# Editing a nanobody against a DUF7716 domain

How does a binder grip a surface where acidic side chains, which are costly to strip of water, lie beside greasy ones? That is the problem at this site on a DUF7716 domain-containing protein. All structures and binding outcomes here are computed, not measured.

Target: MLLTEVIEILEEFDVDQTIYVADNAPDAVAAVDYETDDGDIPASAKGMCYLLEVSRARDAIRVWSDWREGRQPTLDEKVQAVIYYAENDAFMPGTKRGG

Starting nanobody: QVQLQESGGGLVQAGGSLRLSCAASGRTSRIKGMGWFRQAPGKEREFVAAIGLISGTTNYADSVKGRFTISRDNAKNTVYLQMNSLKPEDTAVYYCAADLFVNRLENAKYWGQGTQVTVSS

Here is the predicted structure of the unmutated complex.
């Protein structure tokens, strides 16, 4: 699957699963699976990087909308919200002037 | 668990250029931020540049904007700092930093040994 496809159907995954990406790129091939006991990469995601838990990804998208007066994000905006959270351990802030 | 190795430092005349490299090895699968800090003699270590390894989003200190460019090579687990229009005040030891989160690089979990950059007038 691509990361965008994972995000498109995000609600279909178990909240306790984790998203992995093949490369450090926002449009990379992705996998969703449970973490191993030691937090190592599961076999289904071999060679991939840890991105974010499904529960956190759902939160990132929900908060994106809440902070923008309930505006519904596009797929690209959802992906950016998830990546921002993954990289910062914080929700993507609202739009600043000039950006 | 993660080792960072800087290279590319040296002596250069003012107005010159250098390219620093930082290669990450070990258990790098959770590293999502990398960047550069520098420390001049008698000064505190200061932020230079950072890059989000997934998004490619960059941030720079005001003192280097327009002169320095951070970039990444995902296949090599390596980030670069292209330093142009170098000034004597850029003289410092440059440290590579890496962390699970790009916004935590000022207190990053992993640091390199540093590489000296000396800019002569």
């Amino acid at each position: 699957m691509l990361l965008t496809e994972v995000i498109e159907i995000l609600e279909e995954f178990d909240v306790d699963q984790t998203i992995y990406v093949a490369d450090n790129a926002p449009d990379a091939v992705a996998a969703v699976d449970y973490e191993t006991d030691d937090g190592d990469i599961p076999a289904s995601a071999k060679g991939m990087c840890y991105l974010l838990e499904v529960s956190r990804a759902r939160d990132a998208i929900r908060v994106w909308s809440d902070w923008r007066e309930g505006r519904q994000p596009t797929l690209d905006e959802k992906v950016q919200a998830v990546i921002y959270y993954a990289e910062n351990d914080a929700f993507m802030p609202g739009t600043k002037r000039g950006g | 668990q993660v080792q960072l190795q800087e290279s590319g430092g040296g002596l250069v005349q003012a107005g010159g250029s250098l390219r620093l490299s930082c290669a990450a090895s070990g258990r790098t699968s959770r590293i999502k931020g990398m960047g550069w800090f520098r420390q001049a003699p008698g000064k505190e270590r200061e932020f230079v540049a950072a890059i989000g390894l997934i998004s490619g989003t960059t941030n720079y200190a005001d003192s280097v904007k327009g002169r320095f460019t951070i970039s990444r090579d995902n296949a090599k687990n390596t980030v670069y700092l292209q330093m142009n229009s170098l000034k004597p005040e850029d003289t410092a030891v440059y440290y590579c930093a890496a962390d699970l989160f790009v916004n935590r690089l000022e207190n990053a979990k992993y640091w390199g040994q540093g590489t000296q950059v000396t800019v002569s007038s």

Numbering runs sequentially along each chain, not by an antibody scheme. Every edit is in the binder, and each round is compared with the template, the best design so far.

## Round 1

In CDR1, Lys32 rests against target Ala86 and Glu87. In CDR3, Asn103 lies against target Asn88 and hydrogen-bonds to its backbone. True or false: p.Lys32Arg/p.Asn103Ala would favor binding?

Prediction: False; it would strongly disfavor binding. No reliable complex emerges. Arginine is bulkier and alanine lacks the bonding amide, so either could be responsible.

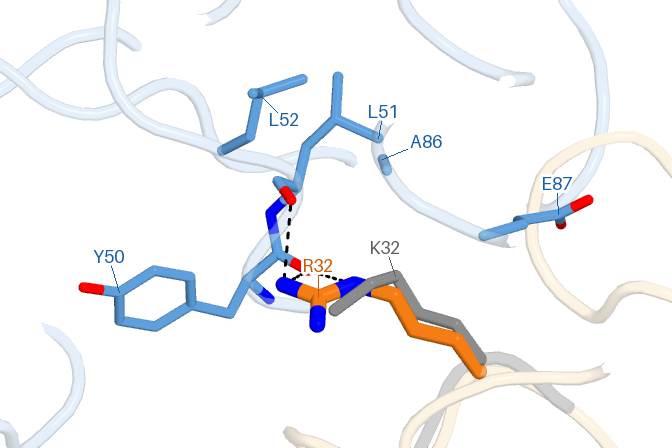
The p.Lys32Arg edit, old side chain gray and new orange, with target Tyr50, Leu51, Ala86 and Glu87 in blue. Dashes in these pictures mark polar contacts in a single prediction; the text follows the consensus of the predictions, so the two can differ.

## Round 2

Gly52 in CDR2 only grazes target Glu87, while Asn103 bonds to target Asn88. Would p.Gly52Pro/p.Asn103Thr help or hurt the interaction?

Prediction: Hurt, badly. The binder's placement becomes uncertain. Proline may strain the loop, or threonine may fall short of Asn88.

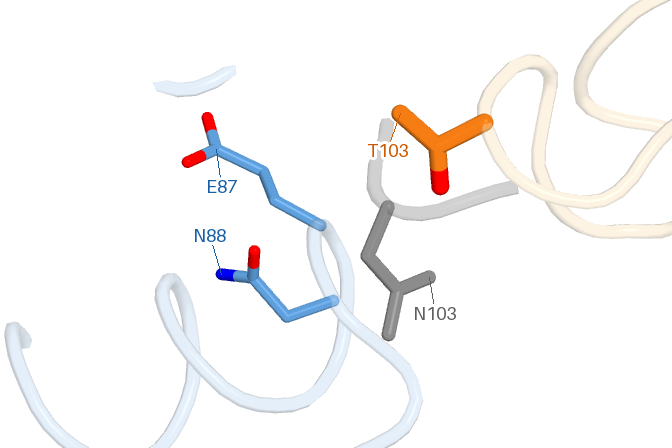
The p.Asn103Thr edit near target Glu87 and Asn88.

## Round 3

Arg27 in CDR1 forms a salt bridge with target Asp40, and Gly52 skims target Glu87. Claim: p.Arg27Thr/p.Gly52Tyr makes a better binder. Agree or disagree?

Prediction: Disagree; it binds far worse, with no settled arrangement. Lost charge and added bulk are both plausible causes.

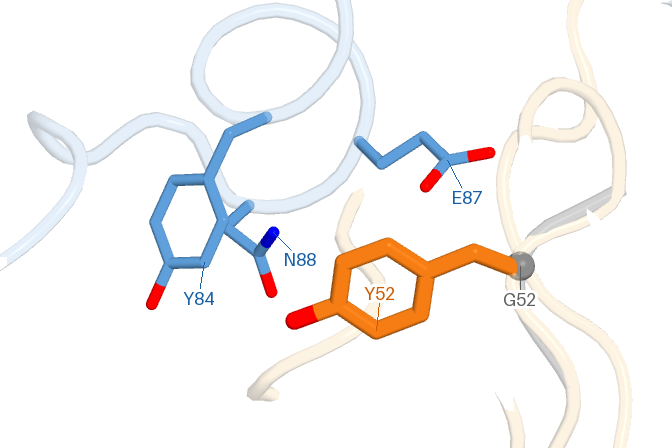
The p.Gly52Tyr edit, overlaid on the template's pose, near target Tyr84, Glu87 and Asn88.

## Round 4

Lys32 touches target Ala86 and Glu87. Ser55 in CDR2 hydrogen-bonds to that glutamate through both backbone and hydroxyl. Does p.Lys32Arg/p.Ser55Thr improve binding?

Prediction: No, binding declines sharply, and the docking is unreliable. Both replacements keep the original chemistry but add volume, suggesting crowding around Glu87.

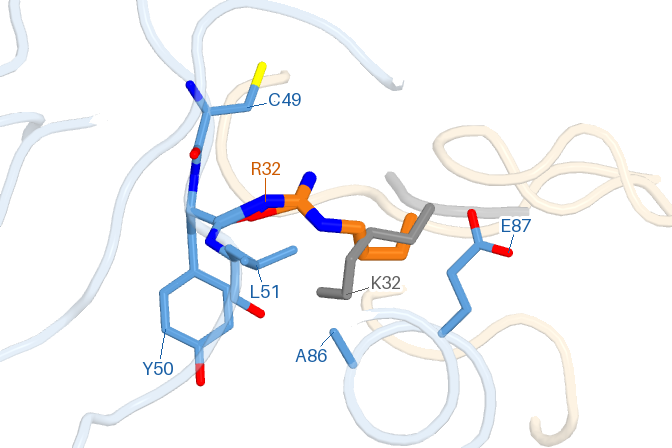
The p.Lys32Arg edit near target Tyr50, Leu51, Ala86 and Glu87.

## Round 5

Lys109 in CDR3 has no lasting contact with the target. Does p.Lys109Ala render the binder less effective?

Prediction: No, more effective, and this variant becomes the template. Ala109 makes no lasting contact either, so the interface offers no explanation.

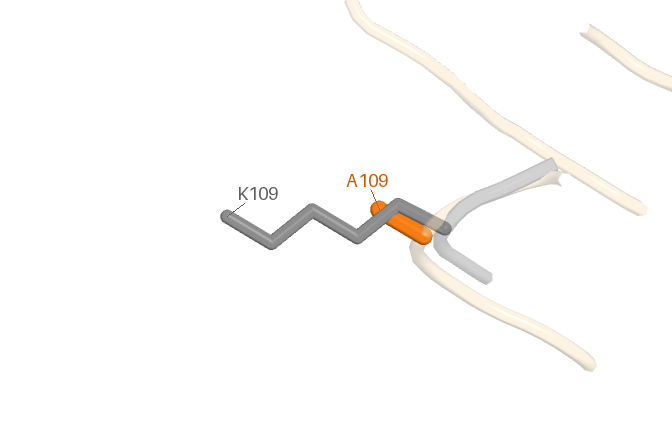
The p.Lys109Ala edit, with no target residue near enough to draw.

## Round 6

Ile54 in CDR2 nestles against target Leu51, Ile83 and Glu87, and its backbone bonds to Ala25 and Glu87. Val102 in CDR3 touches target Glu87 and pairs with its backbone. Does p.Ile54Thr/p.Val102Ala give better affinity?

Prediction: No, much poorer affinity, without a trustworthy complex. Both edits remove nonpolar surface, probably loosening the fit.

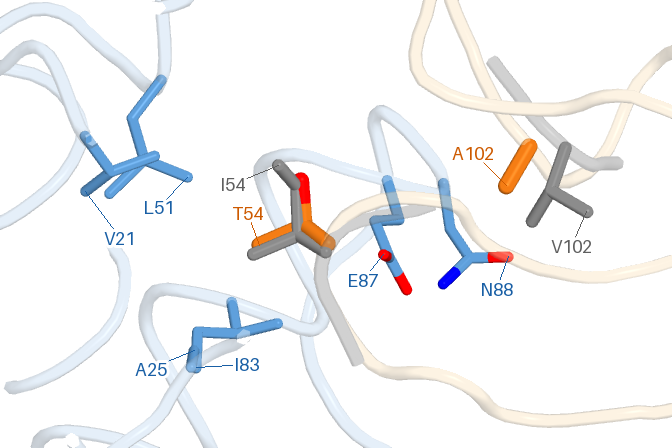
The p.Ile54Thr/p.Val102Ala edits, overlaid on the template's pose, near target Leu51, Ile83 and Glu87.

## Round 7

Phe101 in CDR3 lies across target Glu87, Asn88 and Asp89, and Asn103 bonds to Asn88. True or false: p.Phe101Lys/p.Asn103Thr would favor binding?

Prediction: False; it would greatly disfavor binding, leaving the position unresolved. Lysine complements the nearby acids but may be a poor substitute for a broad ring. Thr103 could equally be to blame.

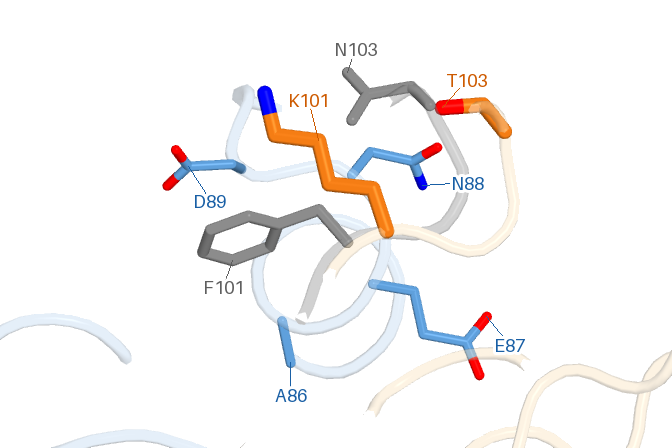
The p.Phe101Lys/p.Asn103Thr edits near target Glu87, Asn88 and Asp89.

## Round 8

In the current template, Lys32 fits among target Tyr50, Leu51, Ala86 and Glu87. Would p.Lys32Arg alone help or hurt?

Prediction: Hurt. No dependable binding mode appears. The charge is unchanged, so arginine's longer reach and wide guanidinium group are the likely problem.

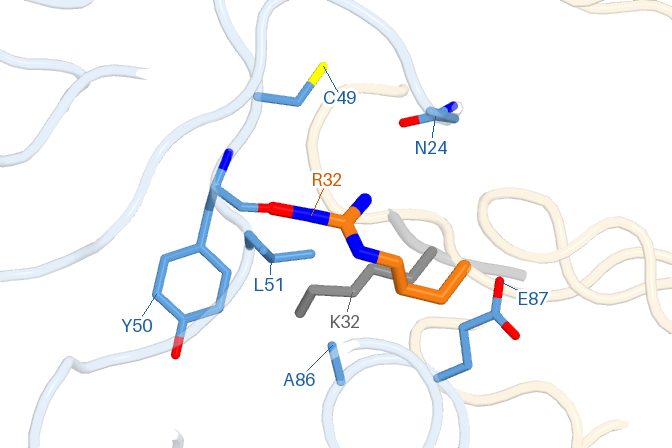
The p.Lys32Arg edit near target Asn24, Tyr50, Leu51 and Glu87.

## Round 9

Arg30 in CDR1 salt-bridges target Glu35 and leans on Tyr50. Claim: p.Arg30Phe makes a better binder. Agree or disagree?

Prediction: Disagree; it is about equal, and the template stays. Phe30 contacts target Ile41 and Tyr50. Binder Ser29 gains a bond to target Met48's backbone, while Lys32 leaves target Leu51. Nonpolar packing apparently offsets the lost salt bridge.

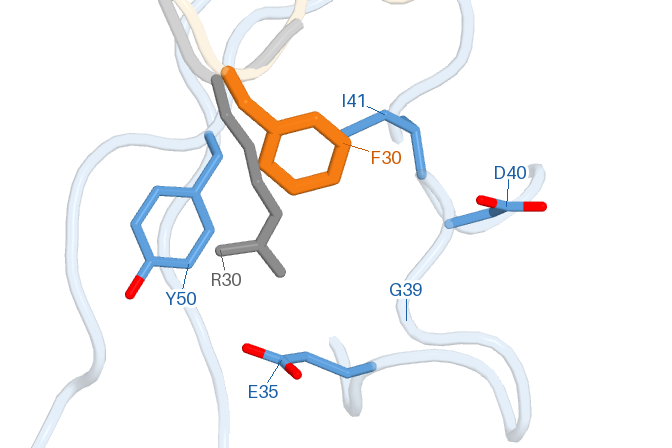
The p.Arg30Phe edit near target Glu35, Ile41 and Tyr50.

## Round 10

Ile54 sits against target Leu51, Ile83 and Glu87. Does p.Ile54Gly improve binding?

Prediction: No, binding declines steeply, and no convincing complex forms. This lone edit shows that position 54 matters. Glycine probably leaves the greasy patch uncovered and slackens the backbone that bonds to Glu87.

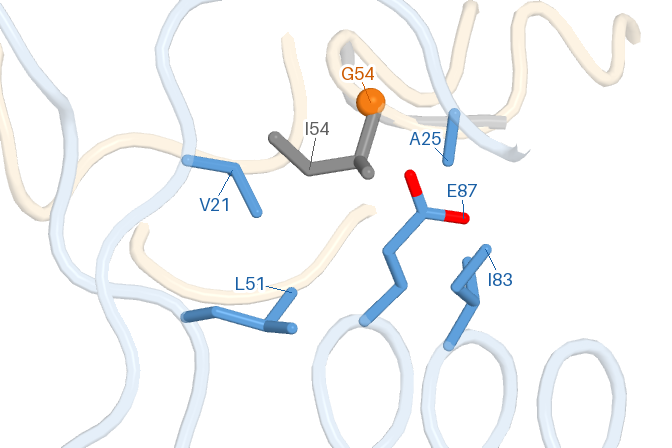
The p.Ile54Gly edit, overlaid on the template's pose, near target Ala25, Leu51, Ile83 and Glu87.

## Round 11

Gly52 brushes target Glu87, and Asn103 bonds to target Asn88's backbone. Does p.Gly52Asp/p.Asn103Leu render the binder less effective?

Prediction: Yes, far less effective, with its placement in doubt. Aspartate may crowd or repel Glu87, and leucine's side chain cannot hydrogen-bond. Their effects cannot be separated.

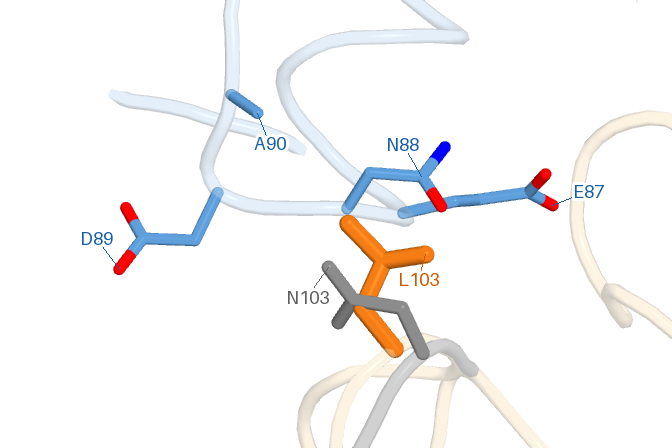
The p.Asn103Leu edit, overlaid on the template's pose, near target Glu87, Asn88 and Asp89.

## Round 12

Lys32 touches target Tyr50, Leu51, Ala86 and Glu87. Does p.Lys32Leu give better affinity?

Prediction: No, about equal affinity, so the template stays. Leu32 keeps only Ala86, and binder Ile54 loses its packing against target Leu51 and Glu87. Positive charge at position 32 seems dispensable.

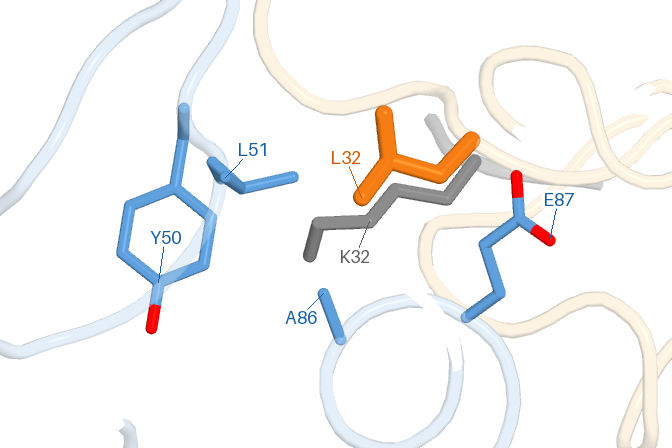
The p.Lys32Leu edit near target Tyr50, Leu51, Ala86 and Glu87.

## Round 13

Ser29 in CDR1 touches target Ile41 and pairs backbones with Tyr50. Arg30 engages target Glu35 and Tyr50. True or false: p.Ser29Thr/p.Arg30Gly would favor binding?

Prediction: False; it would heavily disfavor binding, and the geometry is uncertain. Unlike phenylalanine, glycine offers Tyr50 no side chain to rest on, though threonine's branching could also disturb the backbone pairing.

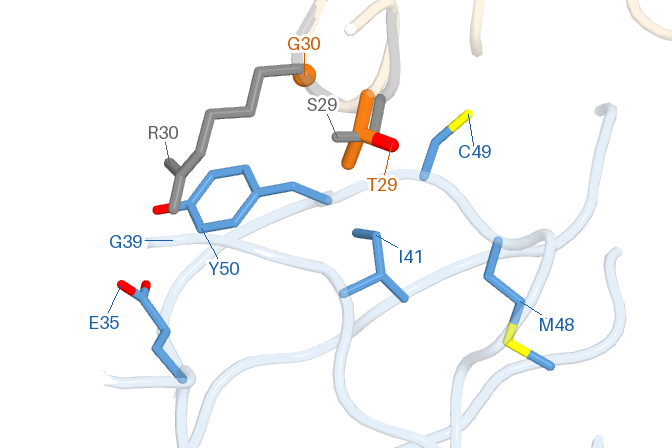
The p.Ser29Thr/p.Arg30Gly edits, overlaid on the template's pose, near target Glu35, Ile41 and Tyr50.

## Round 14

Leu53 in CDR2 bonds through its backbone to target Glu87, while Leu100 in CDR3 scarcely reaches target Ala86. Would p.Leu53Thr/p.Leu100Asp help or hurt?

Prediction: Help, and both edits enter the template. Thr53 keeps the backbone bond, Asp100 remains marginal, and Lys32 loses target Leu51. These contacts do not account for the gain.

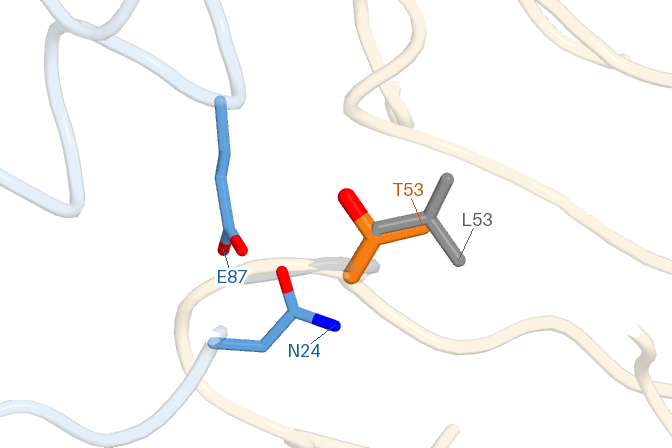
The p.Leu53Thr edit near target Asn24 and Glu87.

## Round 15

Lys32 now rests on target Ala86 and Glu87, and Thr53's backbone bonds to Glu87. Claim: p.Lys32His/p.Thr53Leu makes a better binder. Agree or disagree?

Prediction: Agree, it binds better and becomes the template. His32 hydrogen-bonds to the backbones of target Tyr50 and Ala86 and packs among those residues, Leu51 and Glu87. The restored Leu53 keeps the backbone bond. A compact polar ring may suit this niche, but neither edit is tested alone.

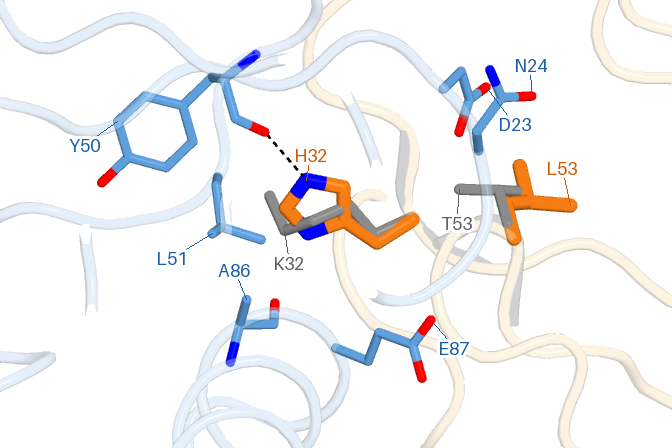
The p.Lys32His/p.Thr53Leu edits near target Asn24, Tyr50, Ala86 and Glu87.

## Round 16

His32 bonds to the backbones of target Tyr50 and Ala86, while Ala109 has no persistent target contact. Does p.His32Lys/p.Ala109Lys improve binding?

Prediction: Yes, binding improves, and both edits are kept. Lys32 now bonds to target Asn24 and Tyr50's backbone, and lies against Asn24 and Glu87. Binder Ser29 adds a bond to target Tyr50's backbone, while Lys109 makes no steady contact. Both edits undo changes from favorable rounds, so their effects may depend on the surrounding sequence.

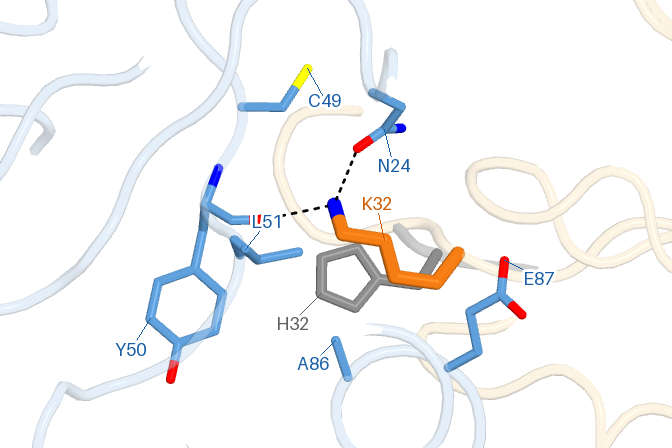
The p.His32Lys edit near target Asn24, Tyr50, Ala86 and Glu87.

## The best design

Round 16 gives the best design overall: QVQLQESGGGLVQAGGSLRLSCAASGRTSRIKGMGWFRQAPGKEREFVAAIGLISGTTNYADSVKGRFTISRDNAKNTVYLQMNSLKPEDTAVYYCAADDFVNRLENAKYWGQGTQVTVSS

It is predicted to bind far better than the starting nanobody, with a confidently modelled interface. After the reversions, the only difference is p.Leu100Asp, so that edit carries the net gain. Asp100 makes no substantial target contact and may act indirectly, perhaps by shaping CDR3.

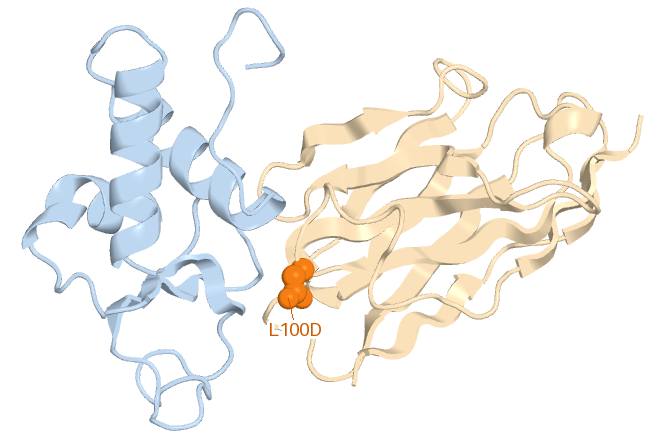
The final complex, target pale blue and binder pale orange, with the changed side chain, Asp100, as orange spheres.

## What this target wants

The predictions favor surrounding target Glu87 with hydrogen bonds, from the backbones of binder residues 53 to 55 and 102 and from Ser55's hydroxyl. They favor a sizable nonpolar side chain at 54, as isoleucine provides against target Ile83. Along target Asn88 and Asp89, the best design retains the aromatic Phe101, the amide of Asn103 and a salt bridge from Arg104, a position never varied.

Near target Tyr50, the predictions favor keeping Ser29's backbone pairing and a large side chain at 30, either arginine or phenylalanine. Position 32 accepts lysine, leucine or histidine, with lysine in the best design. At the edge of the interface, aspartate is preferred to leucine at 100.

The clearest things to avoid are arginine at 32 and glycine at 54. Replacing Gly52 or Asn103 also looks risky, although those edits always come paired with another.